# Editing a nanobody against RusA

Our target was the crossover junction endodeoxyribonuclease RusA: MITLVLPFPPSMNTYWRNLNGRTLLSAKGRRYKSEVIAAVYEQLKKKPKPITDNVAVKVEFYPPNNIRRDMDNYFKALFDSLTTAGVWVDDSQIKRIESDWLNDNKGMVLISICEKAA

Our starting binder was this nanobody: EVQLLESGGGLVQAGDSLRLSCAASGRDSSLYSMGWFRQAPGKEREFVAAISGYNGRTYYADSVKGRFTISRDNAKNTVYLQMNSLKPEDTAIYYCAAILSVNPDLLRSVDAYDYWGQGTQVTVSS

Predicted starting complex, target first:
């Protein structure tokens, strides 16, 4: 089991942008992805070896403030950034998600990742 | 729940060195950022140094920069404060504290920390 502390992700609506019919990573999305890559390296103390088996994840969201947010808007940026950081090979490996929304203005997420291999 | 146990305090002369230790235990304690704070008699608790569990960066109060070094041994789950060139104004109770955060401003804030040790006395005579 791997547990990571990461910055609170941008919403799906701000992670991507559309320019001339193309979907591109926004400036906020690039910053978030870079922060996640660095945090993964620091917290695992080495370049990660991607998990190749199916995984279950538990995500605890700690929003930075009390503005109304829809939880489902925040998974894609988080999971895409972890894929790029090399924690797993592809988002399709995620077979179970357990999630909580915690009204503690820390501005972070805590994610636990378990392999589901037989 | 994180438990913290400080050690290494004592009485020393001005100019001496001393190393404080903080042993951390509890679930996911290695993810916590760790801070050292101090409180002199009749004064409020003040920030000394912190090391981030999120990105490994270190932070220091201006009054201790260049003299104090915070470090972490993840194998022992222990944080150290190496205090060199000690001065009488460094006399205080030193507290270890833990916070789960990615925000460096919170690492400097007494009020933000979730778990605290009991403190260890450092006395620097002239």
């Amino acid at each position: 089991m791997i547990t990571l502390v990461l910055p609170f992700p941008p919403s799906m609506n701000t992670y991507w942008r559309n320019l001339n019919g193309r979907t591109l990573l926004s400036a906020k999305g690039r910053r978030y992805k870079s922060e996640v890559i660095a945090a993964v390296y620091e917290q695992l103390k080495k370049k990660p070896k991607p998990i190749t088996d199916n995984v279950a994840v538990k995500v605890e969201f700690y929003p930075p403030n009390n503005i109304r947010r829809d939880m489902d808007n925040y998974f894609k940026a988080l999971f895409d950034s972890l894929t790029t950081a090399g924690v797993w090979v592809d988002d399709s490996q995620i077979k179970r998600i357990e999630s909580d929304w915690l009204n503690d203005n820390k501005g972070m997420v805590l994610i636990s990742i378990c392999e589901k291999a037989a | 729940e994180v438990q913290l146990l400080e050690s290494g305090g004592g009485l020393v002369q001005a100019g001496d060195s001393l190393r404080l230790s903080c042993a951390a235990s509890g679930r996911d304690s290695s993810l916590y950022s760790m801070g050292w704070f101090r409180q002199a008699p009749g004064k409020e608790r003040e920030f000394v140094a912190a090391i981030s569990g999120y990105n490994g960066r270190t932070y220091y109060a201006d009054s201790v920069k260049g003299r104090f070094t915070i470090s972490r041994d993840n194998a022992k789950n222990t944080v150290y404060l190496q205090m060199n060139s000690l001065k009488p104004e460094d006399t205080a109770i030193y507290y270890c504290a833990a916070i789960l955060s990615v925000n460096p401003d919170l690492l400097r804030s007494v009020d933000a920390y979730d778990y605290w040790g009991q403190g260890t006395q450092v006395t620097v005579s002239s």

The target site spanned strand residues T3, V5, L6, P7, G107, M108 and L110, helix residues E35, A39, E42 and Q43, and loop residues K45 and K106. The nanobody met it with L31 in CDR1, Y54 in CDR2, and L100, V102 and D114 in CDR3. Numbering runs sequentially along each chain, without an antibody scheme.

Every structure and binding effect you'll meet here was computed, and none was measured.

## 1. Y54F

We began with binder Y54, which lay against target V5, P7 and A39 and made a backbone hydrogen bond to Q43. All told, the Y54F variant was predicted to bind more weakly. It had no reliable pose. Phenylalanine lacks only the hydroxyl, so that group may matter, though the contacts didn't show why.

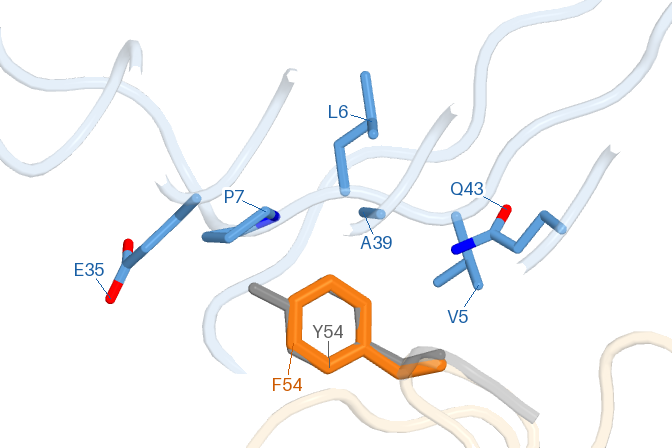
Y54F near target V5, P7, A39 and Q43, with the old side chain gray, the new one orange and target residues blue. Here and below, any dashes link polar atoms that lie close in one sampled model; the text goes by what most predictions agree on, which may be fewer bonds.

## 2. Y54K

Y54K put lysine in place of that same ring. This variant was one to drop, with far worse predicted binding. Its placement was uncertain; a flexible, charged chain probably substitutes poorly for a ring on largely nonpolar surface.

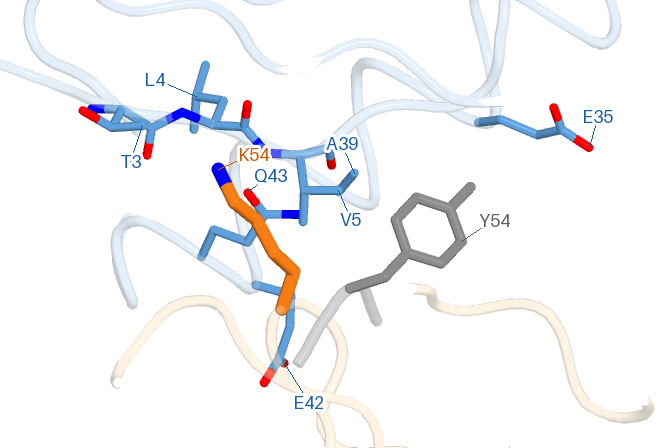
Y54K, overlaid on the earlier pose, near target V5, A39 and Q43.

## 3. S101A/D114L

Binder S101 grazed target M108, while D114 formed a salt bridge with target K106. The S101A/D114L variant's predicted affinity fell sharply. No dependable pose emerged. Leucine cannot form that bridge, but with two edits we couldn't assign blame.

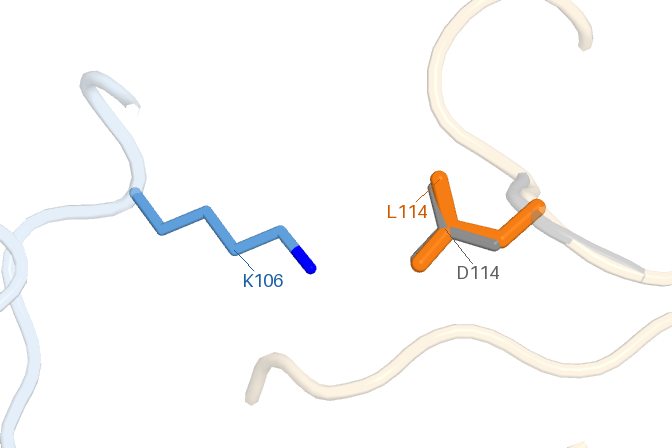
D114L, overlaid on the earlier pose, beside target K106.

## 4. G53H

Binder G53 only brushed target V5 and Q43. With G53H, modelled binding improved. Histidine packed against both, plausibly filling space that glycine left empty, while contact with target V5 passed from binder L100 to V102. This became the current lead.

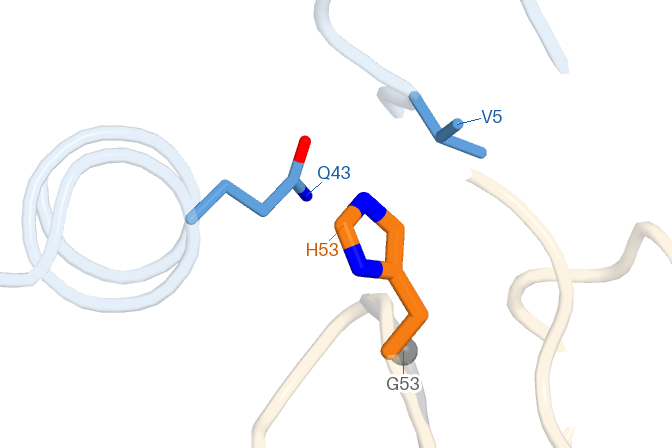
G53H beside target V5 and Q43.

## 5. V102R

In the current lead, binder V102 rested on target V5, L6 and M108. There was reason to expect that V102R made binding much weaker. The complex was unresolved, and a long, charged side chain likely suited this greasy patch poorly.

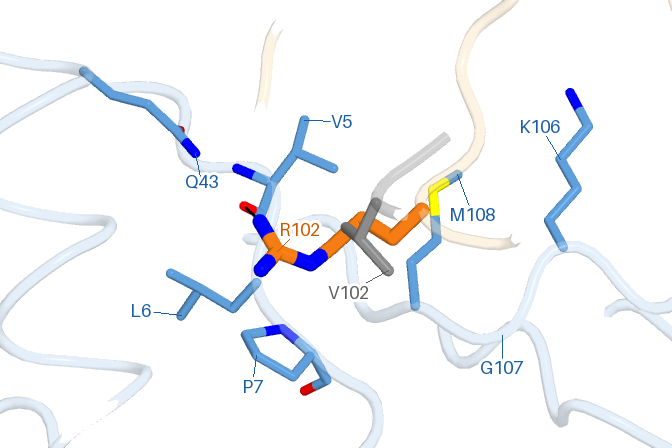
V102R near target V5, L6, P7 and M108.

## 6. L100D/V102M

Now take V102, on that same patch, together with binder L100, which touched target M108 and made a backbone hydrogen bond to K106. Altogether, L100D/V102M was predicted to bind far more weakly. It gave no trustworthy pose. The added charge, the longer methionine or both could have disturbed the packing.

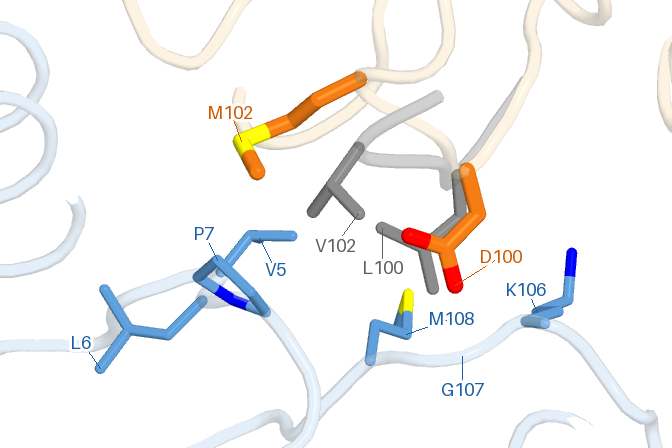
L100D/V102M, overlaid on the earlier pose, near target V5, L6, K106 and M108.

## 7. L100E

L100E changed only the leucine beside target M108 and K106. We dropped this variant, as computed binding was much worse. It found no convincing pose. Even with a lysine nearby, a carboxylate probably couldn't replace nonpolar packing.

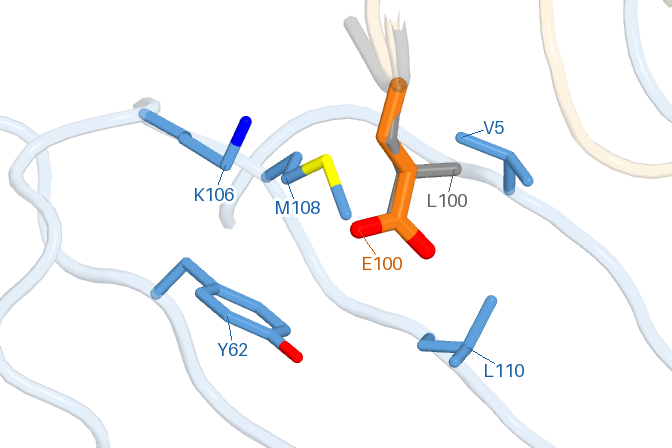
L100E, overlaid on the earlier pose, near target K106, M108 and L110.

## 8. L100A

L100A trimmed the same leucine on target M108 to a methyl group. Predicted affinity decreased steeply. With no firm pose to inspect, we could only infer that being nonpolar wasn't enough without leucine's reach.

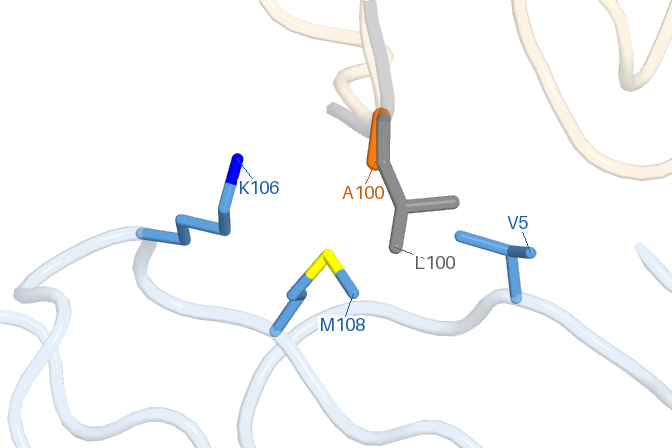
L100A, overlaid on the earlier pose, near target V5, K106 and M108.

## 9. L100Y

L100Y set an aromatic ring where leucine met target M108. Here, modelled binding worsened greatly. The pose was again doubtful. Since smaller and larger residues both fared badly, shape seemed to matter.

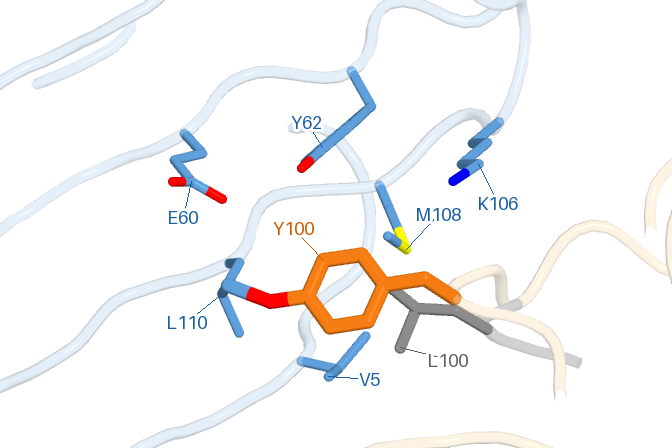
L100Y near target V5, K106, M108 and L110.

## 10. G56D

Let's turn to binder G56, which just skimmed target E42. We had reason to expect far weaker binding from G56D. No pose was credible. Repulsion between acids was possible, as was a need for glycine's small size or backbone freedom.

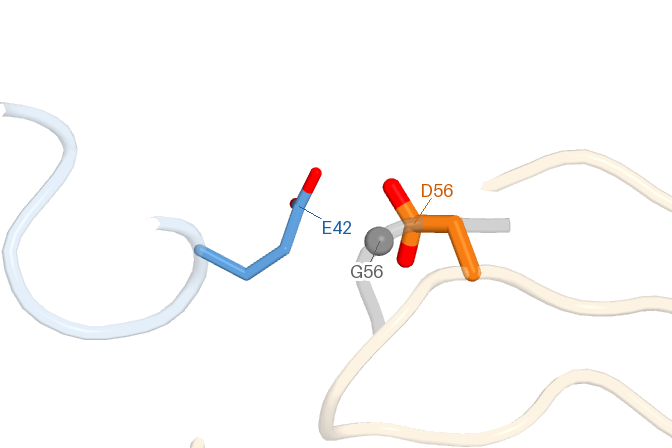
G56D beside target E42.

## 11. G56F

G56F placed an uncharged ring at that glycine next to target E42. Overall, it was predicted to bind far more weakly. Its pose was unsettled too, so charge alone couldn't explain both edits; losing glycine itself seemed the likelier problem.

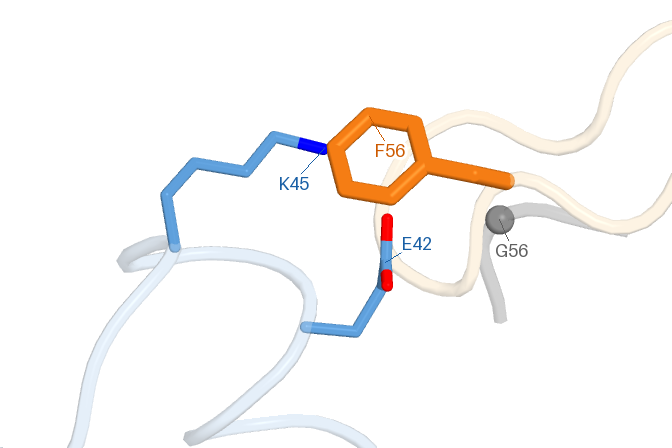
G56F, overlaid on the earlier pose, near target E42 and K45.

## 12. D114E

D114E lengthened the binder acid paired with target K106 by one carbon. This variant was a keeper, with better predicted binding. The salt bridge persisted, and binder L100 gained contact with target L110. Perhaps the extra reach let the loop settle more comfortably. The current lead now carried G53H/D114E.

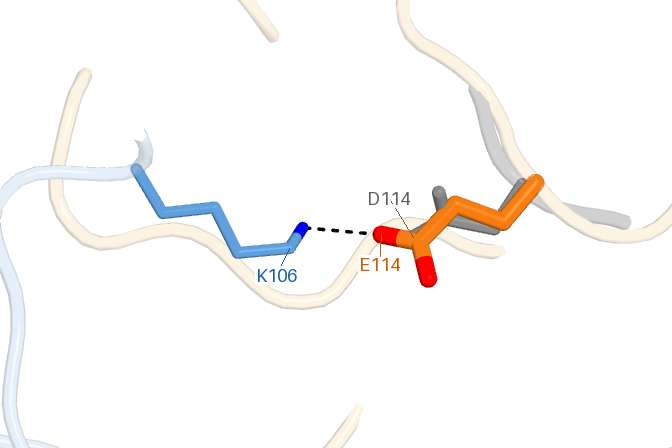
D114E beside target K106.

## 13. N103D

Binder N103 had no consistent contact with the target. The N103D variant's computed affinity was roughly maintained. Aspartate made no lasting contact either, and binder L100 lost target L110, suggesting that this contact counted for little. We kept N103.

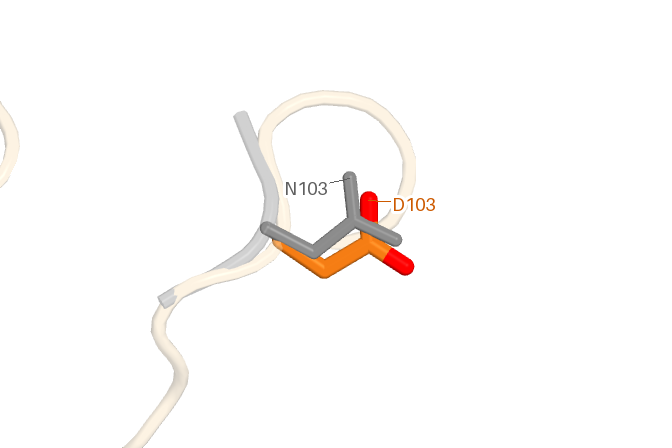
N103D, with no target residue close enough to draw.

## 14. Y54S/N55R

Binder Y54 lay on target P7 and A39, with its backbone hydrogen bond to Q43, and N55 lightly touched target E42. Under Y54S/N55R, predicted binding deteriorated badly. There was no secure pose. Losing the ring would fit the earlier tyrosine edits, but arginine may have contributed.

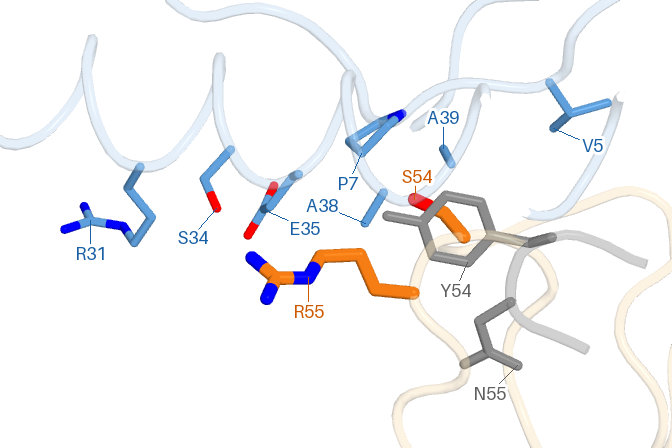
Y54S/N55R near target P7, E35 and A39.

## 15. H53T

Binder H53 sat against target V5 and Q43. H53T was expected to make binding much weaker. It couldn't be placed with confidence. Threonine, short and branched close to the backbone, probably couldn't reproduce the flat ring's fit.

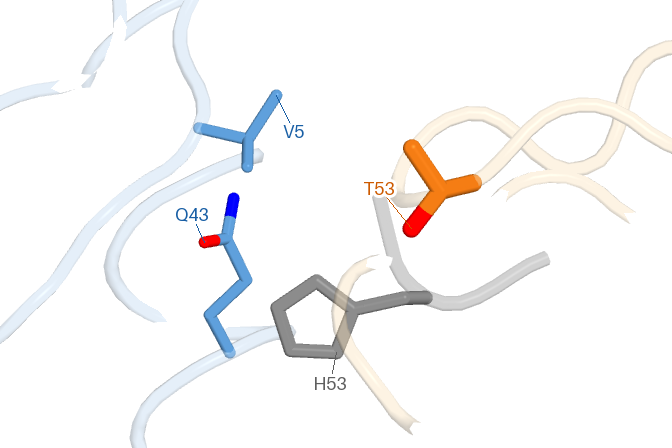
H53T beside target V5 and Q43.

## 16. L100V

By now, binder L100 touched target M108 and L110 and kept its backbone hydrogen bond to K106. On balance, L100V was predicted to bind far more weakly. Valine retained M108 and the hydrogen bond, and exchanged L110 for V5. That modest change hardly explained so large a loss, though it again suggested a preference for leucine's shape.

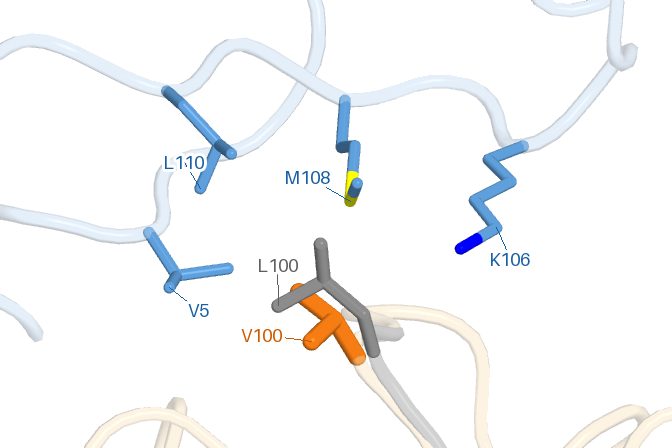
L100V near target V5, K106, M108 and L110.

## 17. L106A/Y113M

Binder L106 and Y113, both in CDR3, had no steady hold on the target. The L106A/Y113M variant was one to keep, predicted to bind better. Neither new residue made a persistent contact, so the contacts didn't explain the gain. The loop's shape may have shifted, but we couldn't credit either edit alone. Both joined the current lead.

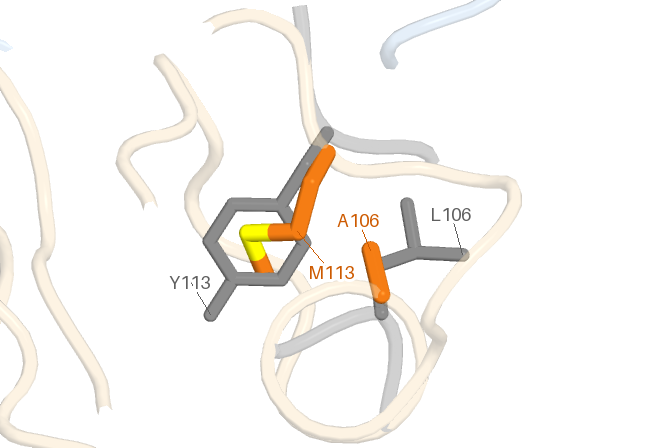
L106A/Y113M, with no target residue close enough to draw.

## 18. G56M

G56M gave a flexible side chain to the binder glycine that grazed target E42. Predicted affinity decreased. Methionine did pack against target E42 and K45, but those contacts apparently didn't repay the loss of glycine. The current lead stood.

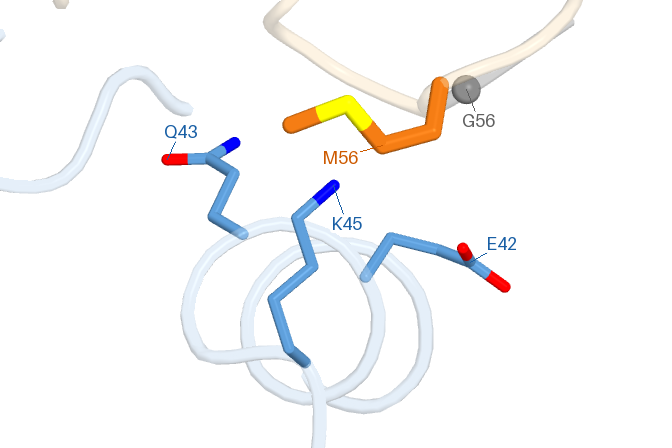
G56M near target E42, Q43 and K45.

## What this target wants

Our best design carried G53H/L106A/Y113M/D114E. It had a confidently modelled interface and was predicted to bind far better than the starting nanobody.

Here is its sequence: EVQLLESGGGLVQAGDSLRLSCAASGRDSSLYSMGWFRQAPGKEREFVAAISHYNGRTYYADSVKGRFTISRDNAKNTVYLQMNSLKPEDTAIYYCAAILSVNPDALRSVDAMEYWGQGTQVTVSS

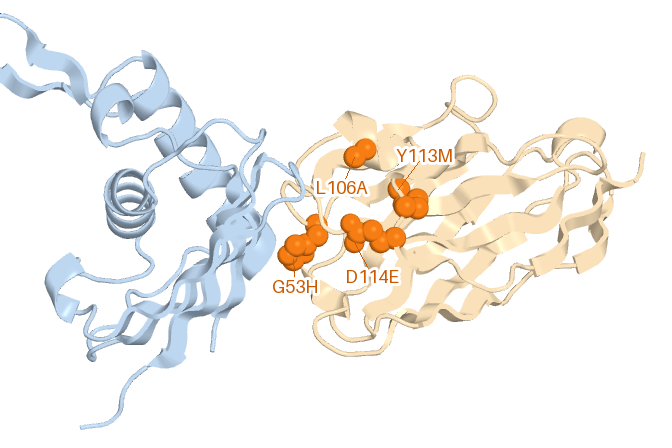
The final complex, with the target pale blue, the binder pale orange and side chains that differ from the start as orange spheres.

So what did the predictions favor? On the target's strands, they favored closely fitted nonpolar side chains. Binder L100 covered target V5 and M108, with a backbone hydrogen bond to K106, and no replacement matched it. Binder V102 also met target M108, and L31 rested on target T3, though we never varied L31.

Where strand met helix, they favored rings: binder H53 against target V5 and Q43, and Y54, hydroxyl included, on target P7 and A39 with a backbone hydrogen bond to Q43. Opposite target K106 they favored an acid at binder position 114, glutamate over aspartate. Away from the contacts, they favored binder A106 and M113, tested only as a pair.

They argued against charge at binder positions 100 and 102, resizing L100, giving up the rings at 53 and 54, and replacing G56, even with a residue that touched more of the target.